Recognition of a MerR family regulator by a minibinder

The target is a bacterial transcriptional regulator of the MerR family, or possibly one domain of it.

Target sequence: MNVGELEAQTGLGRDAIRFYERKGLLGKIPRSANNYRDYPPALVKEIKLLRSMQSLGFSLDEIGQVLRGLRARGLDCRDGARLLATKRERIEAQIRDLRKVSRVLQQEQARLEERARRHGRV

Starting minibinder, 66 residues: SSPKFRRGLRSFSAKDRSVFGFAISLFAAEPILKAMEAGKDTPETIRRIYEEAEAEAVEMMKSLAQ

Modelled complex:
Amino acid sequence: MNVGELEAQTGLGRDAIRFYERKGLLGKIPRSANNYRDYPPALVKEIKLLRSMQSLGFSLDEIGQVLRGLRARGLDCRDGARLLATKRERIEAQIRDLRKVSRVLQQEQARLEERARRHGRV
Amino acid sequence: SSPKFRRGLRSFSAKDRSVFGFAISLFAAEPILKAMEAGKDTPETIRRIYEEAEAEAVEMMKSLAQ
């Protein structure tokens, strides 16, 4: 399919499609007889999967690993479970870090509230 | 898995079926998250999400076989 057809089926603009292509996420893109890109139909579903993984917080490198593995049929459920466990632990670490920030802000909030009560001001 | 999913897989090996299992999880995860955020994660909605994820995975893997 041409880029306009891919835009219509994915809801992405050409710049976003070209960005993914430049990052090597779309695999090999053949050329038509007129030297335009001829996007494989499989890319509609692969881009949908790519966008879903981005929304879950996967990096482009992680997404590339997964897409390449699925294309080669080399990522089974055991491999998938390992990848998800690793990603989940990274997310859990981020949650711990954000909780530390929240505790600091709570402490500063409490200090400001106490100061305001003493002086009848902010 | 659904009867439609099993019929879609009849030409694939057991190893390929395990790859489908992971792809299904990836296709289902965001719709499940969105349903949970909307308070619409009923058993029927979750079942429907997985049925759609199965169809997506079959179509993607069939296209990759070309």
């Amino acid at each position: 399919m041409n880029v306009g057809e891919l835009e219509a089926q994915t809801g992405l603009g050409r710049d976003a499609i070209r960005f993914y292509e430049r990052k090597g996420l779309l695999g090999k893109i053949p050329r038509s007889a007129n030297n335009y890109r001829d996007y494989p139909p499989a890319l509609v579903k692969e881009i949908k999967l790519l966008r879903s993984m981005q929304s879950l917080g996967f990096s482009l490198d992680e997404i590339g690993q997964v897409l390449r593995g699925l294309r080669a049929r080399g990522l089974d459920c055991r491999d998938g479970a390992r990848l998800l466990a690793t990603k989940r632990e990274r997310i859990e670490a981020q949650i711990r870090d954000l909780r530390k920030v929240s505790r600091v802000l709570q402490q500063e909030q409490a200090r400001l509230e106490e100061r305001a009560r003493r002086h009848g001001r902010v | 898995s659904s009867p439609k999913f099993r019929r879609g897989l009849r030409s694939f090996s057991a190893k390929d079926r395990s790859v489908f299992g992971f792809a299904i999880s990836l296709f289902a995860a965001e719709p499940i998250l969105k349903a949970m955020e909307a308070g619409k994660d009923t058993p029927e909605t979750i079942r429907r999400i997985y049925e759609e994820a199965e169809a997506e995975a079959v179509e993607m893997m069939k296209s990759l076989a070309q």

The site on the target is mostly helical. One stretch, from P41 to L56, mixes charged K45, E46 and K48 with hydrophobic L49 and M53. Further helical residues, including L70, C77 and L83, flank a loop running from R73 to D76. The binder faces this surface with its second and third helices.

Every verdict on binding comes from a computed assessment of the interface, and the structures too are predicted rather than measured. Each step makes one swap in the binder and compares the result with the reference, the best design up to that point.

In the first step, F22I is expected to reduce affinity. F22, on helix 2, lies against target L75, G80, L83 and L84, whereas the isoleucine variant cannot be placed reliably. A shorter, branched side chain probably fails to cover this hydrophobic patch as the ring does. The starting design remains the reference.

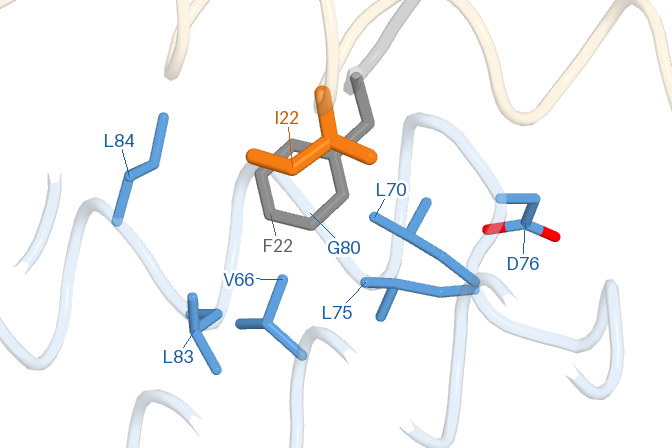
F22I near target L75, G80, L83 and L84, with the old side chain gray, the new one orange and target residues blue. Dashes in these pictures mark polar contacts in a single prediction; the text counts only contacts that most of the models share.

With M60Y, on helix 3, the modelled interface improves greatly. Methionine touches target K45, E46 and L49. Tyrosine keeps the first two, reaches L70 in place of L49 and forms a hydrogen bond with E46. A broad ring with a polar tip appears well matched to a spot where nonpolar surface meets a carboxylate. M60Y is carried forward.

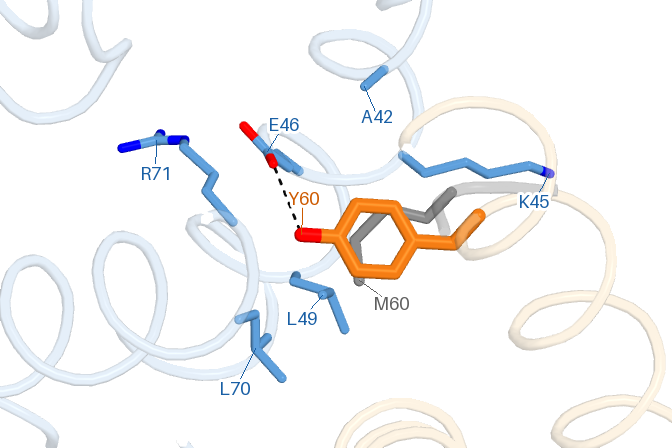
M60Y among target K45, E46, L49 and L70.

K15R, on helix 2, leaves predicted affinity about the same. Lysine only grazes target R73 and G74, while arginine hydrogen-bonds to their backbones and forms salt bridges with target D76 and D79. The cost of shedding water and ordering a flexible side chain may cancel these gains. The reference keeps K15.

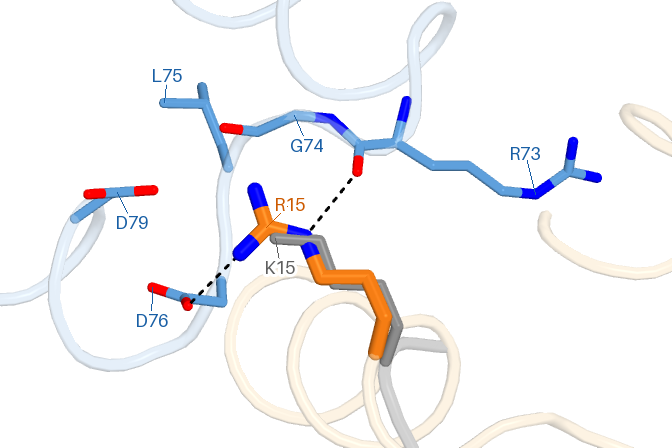
K15R beside target R73, G74, D76 and D79.

L64Y, on helix 3, underperforms in silico. Leucine rests on target R71; tyrosine also reaches A42, hydrogen-bonds to E46 and adds a backbone hydrogen bond with R73. The contacts do not readily explain the decline, although competition with binder Y60 for target E46 is conceivable. L64 stays.

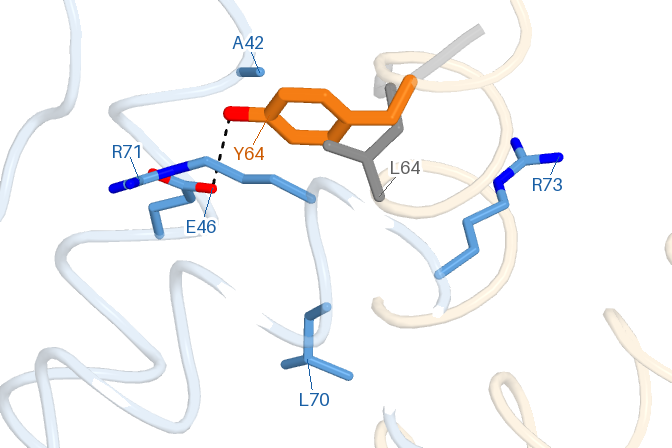
L64Y with target A42, E46, R71 and R73.

The swap E56D, on helix 3, is predicted to be tolerated, without clear gain. Both acids form salt bridges with target K45 and K48, suggesting that the lysines can adjust to a shorter partner. The reference is unchanged.

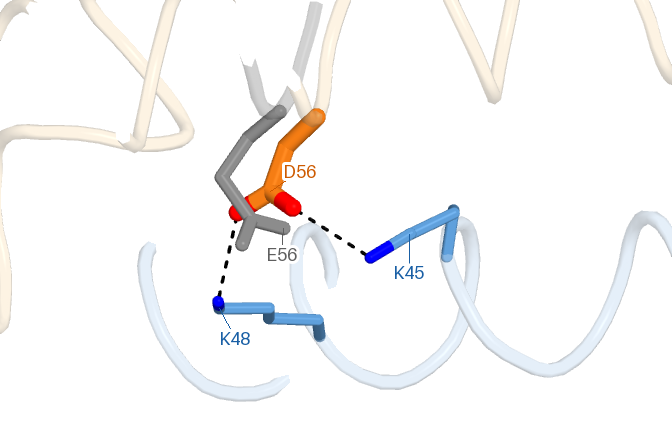
E56D facing target K45 and K48.

With Y60N, the modelled interface deteriorates sharply. Tyrosine spans target K45, E46 and L70, but the asparagine variant has no dependable pose. An amide can donate hydrogen bonds too, so the result suggests that polarity without the ring's reach and surface is insufficient. Y60 is retained.

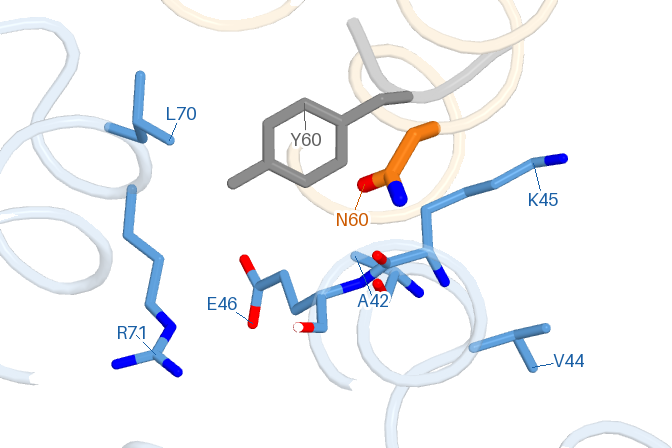
Y60N laid onto the earlier design's pose, near target K45, E46 and L70.

F20A, on helix 2, is expected to enhance affinity. Neither residue makes a stable contact with the target. Elsewhere, binder L26 gains contacts with target L49 and S52, and binder F27 with target K48, while binder E30 loses its hydrogen bond to target S55. Removing bulk may let the helix settle differently, but similar shifts accompany E56D without benefit, so the cause is uncertain. This variant becomes the reference.

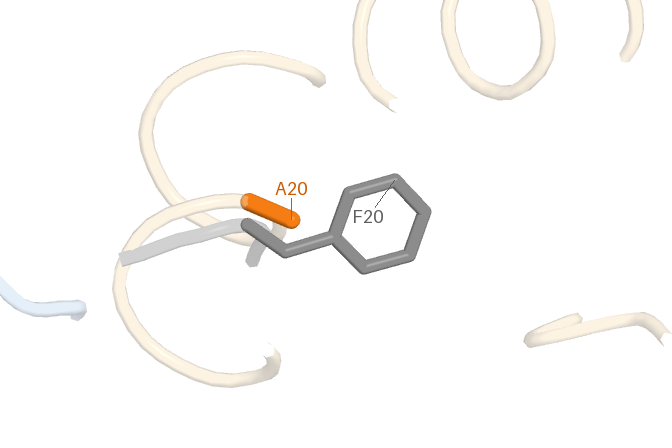
F20A, with no target residue close enough to be drawn.

E30R, also on helix 2, makes little difference in silico. Glutamate lies against target S52 and S55, with a backbone hydrogen bond to S52. Arginine still touches both serines and adds target R51, but brings like charges together. Extra contact and repulsion may offset each other. E30 remains.

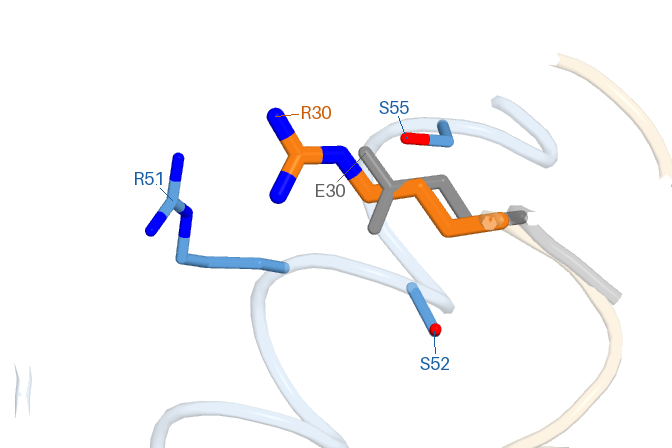
E30R next to target R51, S52 and S55.

S63L, on helix 3, is predicted to be advantageous. Serine touches only target A42, whereas leucine covers both P41 and A42, and binder Y60 now meets that alanine as well. Proline and alanine offer nonpolar surface that leucine plausibly buries better than a small hydroxyl side chain can. The swap joins M60Y and F20A in the reference.

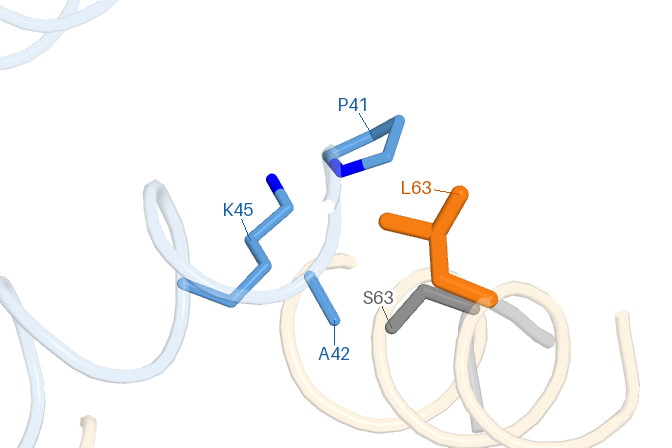
S63L near target P41, A42 and K45.

On helix 2, S18H is expected to hurt. Serine sits against target D76 and holds the backbone of target C77 through both its own backbone and its hydroxyl. Histidine preserves the bond between backbones but loses the side-chain bond, and binder V19 loses contact with D76. The small hydroxyl seems to fit where an imidazole ring does not, and S18 is kept.

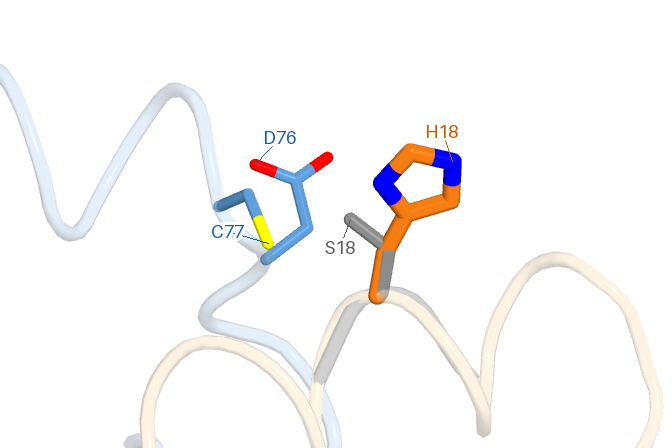
S18H against target D76 and C77.

E56D, made in the current reference, again leaves the modelled interface about as good as before. The salt bridges to target K45 and K48 persist, while close packing shifts from K45 to K48. Either length of acid apparently serves, and glutamate stays.

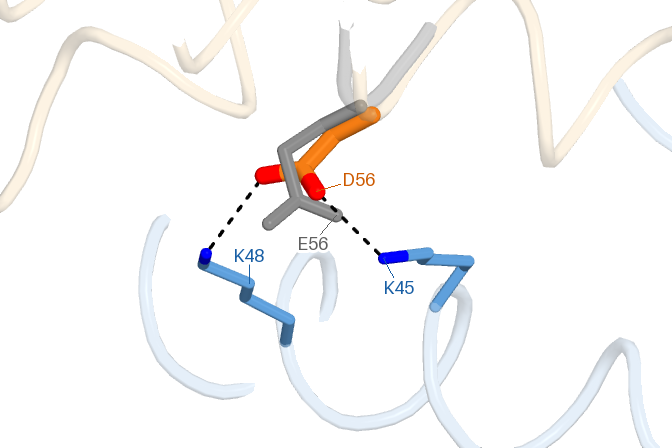
E56D alongside target K45 and K48.

E59D, nearby on helix 3, is predicted to be neutral. Glutamate leans on target K45, and aspartate forms a salt bridge with it; elsewhere, binder F22 loses touch with target L70. Since that lysine already pairs with binder E56, another ion pair may add little. The swap is not carried forward.

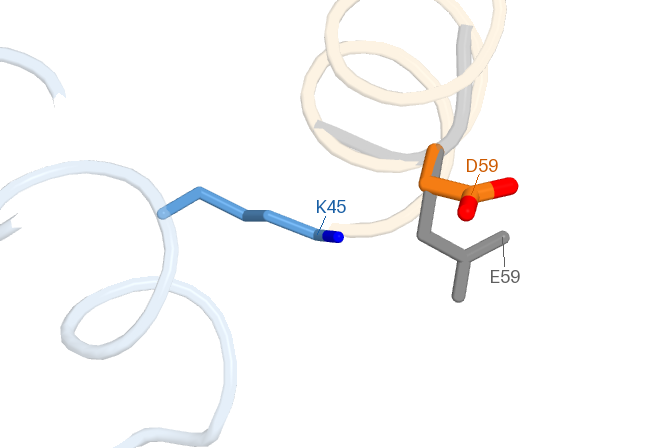
E59D beside target K45.

S18I is expected to reduce affinity severely. Isoleucine touches target D76 and C77 but makes neither of serine's hydrogen bonds. Binder F22 also loses target L70 and L83, and binder L26 loses target L49. A side chain branched close to the backbone may hold the two chains apart, loosening packing further along helix 2. The reference stands.

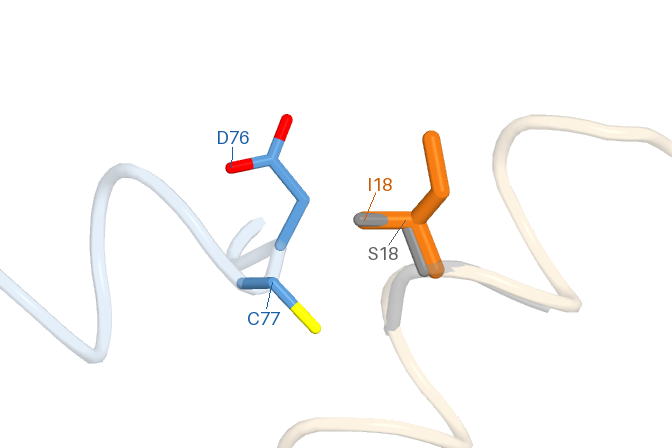
S18I with target D76 and C77.

G21I, on helix 2, performs on a par with the reference in silico. Glycine scarcely reaches target C77, while isoleucine makes direct contact. There seems to be room for a larger residue here, but little reward for filling it, and G21 remains.

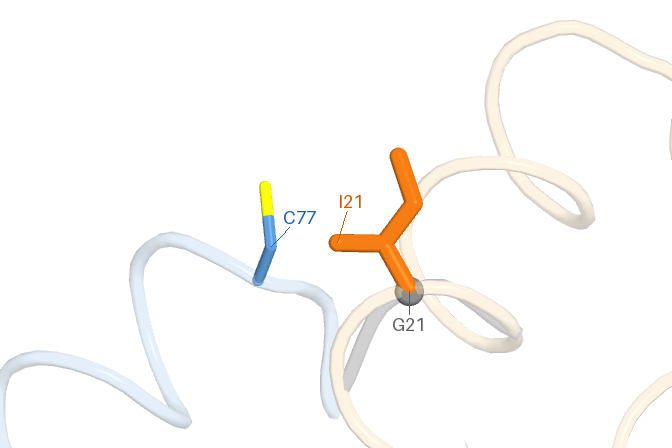
G21I next to target C77.

Y60R is predicted to be highly damaging. In this reference, tyrosine contacts target A42, K45, E46, L49 and L70, with its hydrogen bond to E46 intact. The arginine variant yields no trustworthy arrangement. Although arginine could in principle pair with E46, it lacks the aromatic ring and would bring positive charge near K45, either of which might contribute. Tyrosine stays.

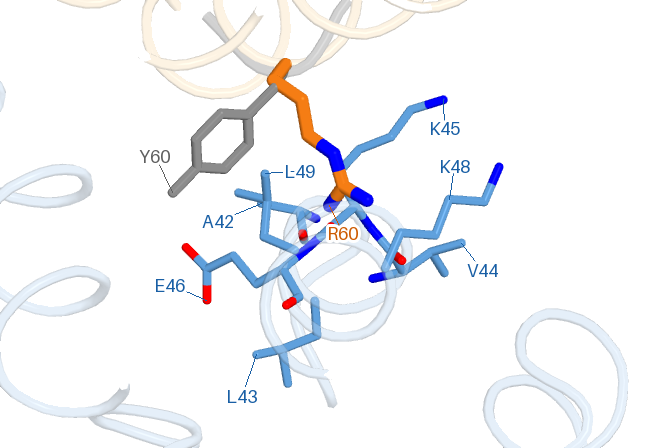
Y60R laid onto the earlier design's pose, near target A42, K45, E46 and L49.

With S18K, the modelled interface deteriorates. Lysine touches target D76 and C77 and, like histidine, keeps the bond between backbones while losing the one made by serine's hydroxyl. This suggests a graded penalty: losing the side-chain bond is costly, and losing the backbone bond too, as isoleucine does, is much more so. S18 is retained.

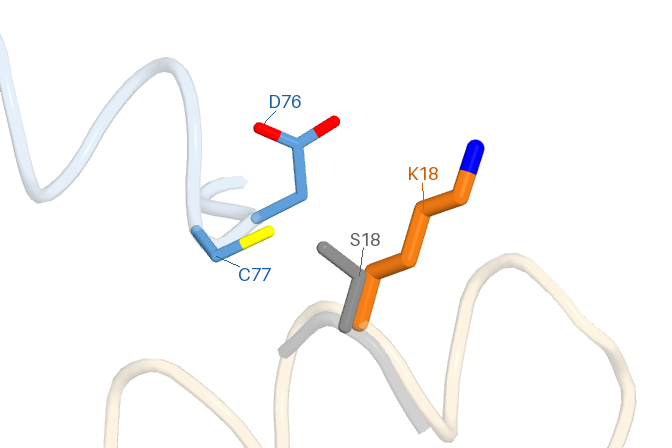
S18K near target D76 and C77.

I24A, on helix 2, outperforms the reference in silico. Neither side chain engages the target consistently, and the only new contact, between binder K15 and target G74, hardly explains the result. Alanine favors helices more than isoleucine does, so the benefit may arise within the binder's own fold. The swap enters the reference.

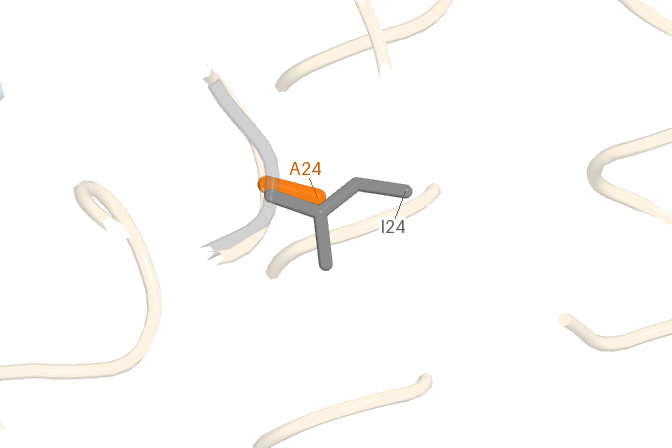
I24A, with no target residue near enough to appear.

K15R, made in this new background, is expected neither to help nor to hurt. Lysine now rests on target G74; arginine hydrogen-bonds to that residue's backbone and forms a salt bridge with target D76. As before, added polar contacts at this position bring no computed advantage, and K15 stays.

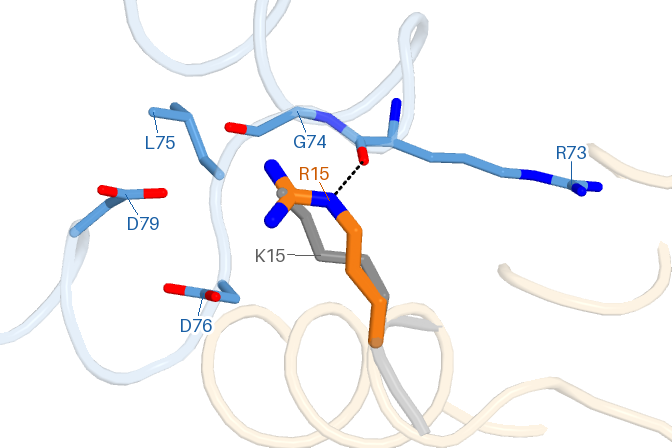
K15R by target R73, G74, D76 and D79.

D16F, on helix 2, is expected to reduce affinity. Aspartate forms a salt bridge with target R73, whereas phenylalanine merely lies against it. An aromatic ring can associate with arginine, but here that seems a poor exchange for an opposite charge. D16 is kept.

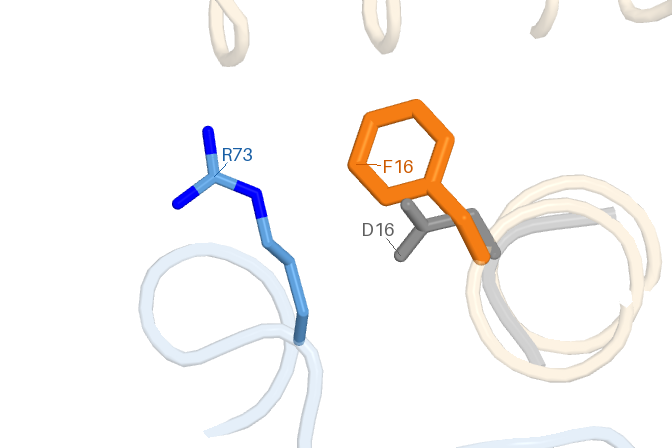
D16F facing target R73.

The best design of the series carries F20A+I24A+M60Y+S63L. It far outperforms the start in silico, and its interface is predicted with confidence.

Final sequence: SSPKFRRGLRSFSAKDRSVAGFAASLFAAEPILKAMEAGKDTPETIRRIYEEAEAEAVEYMKLLAQ

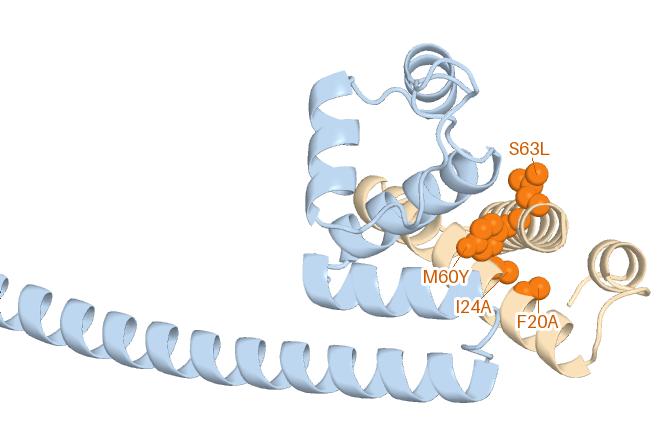
The whole final complex, with the target pale blue, the binder pale orange and the side chains changed by F20A+I24A+M60Y+S63L as orange spheres.

The predictions favor a binder with an aromatic anchor on each contacting helix. On helix 2, F22 covers target V66, L70, L75, G80 and L83. On helix 3, Y60 combines broad packing with a hydrogen bond to target E46. Leucine is preferred to serine at binder position 63, over target P41 and A42, and to tyrosine at position 64. Binder V19, L26, F27 and A29 add further packing, though no swap tests them. Away from direct contact, alanine is favored over the bulkier starting residues at positions 20 and 24.

Among the binder's polar positions, the predictions favor serine at 18, hydrogen-bonded to the backbone of target C77, and aspartate at 16, opposite target R73. Either acid serves at 56 and 59 beside the target's lysines, while arginine at 15 or 30 and isoleucine at 21 add contacts without predicted gain. The changes to avoid are trading the rings at 22 or 60 for nonaromatic side chains, enlarging residue 18, and exchanging the charge at 16 for hydrophobic bulk.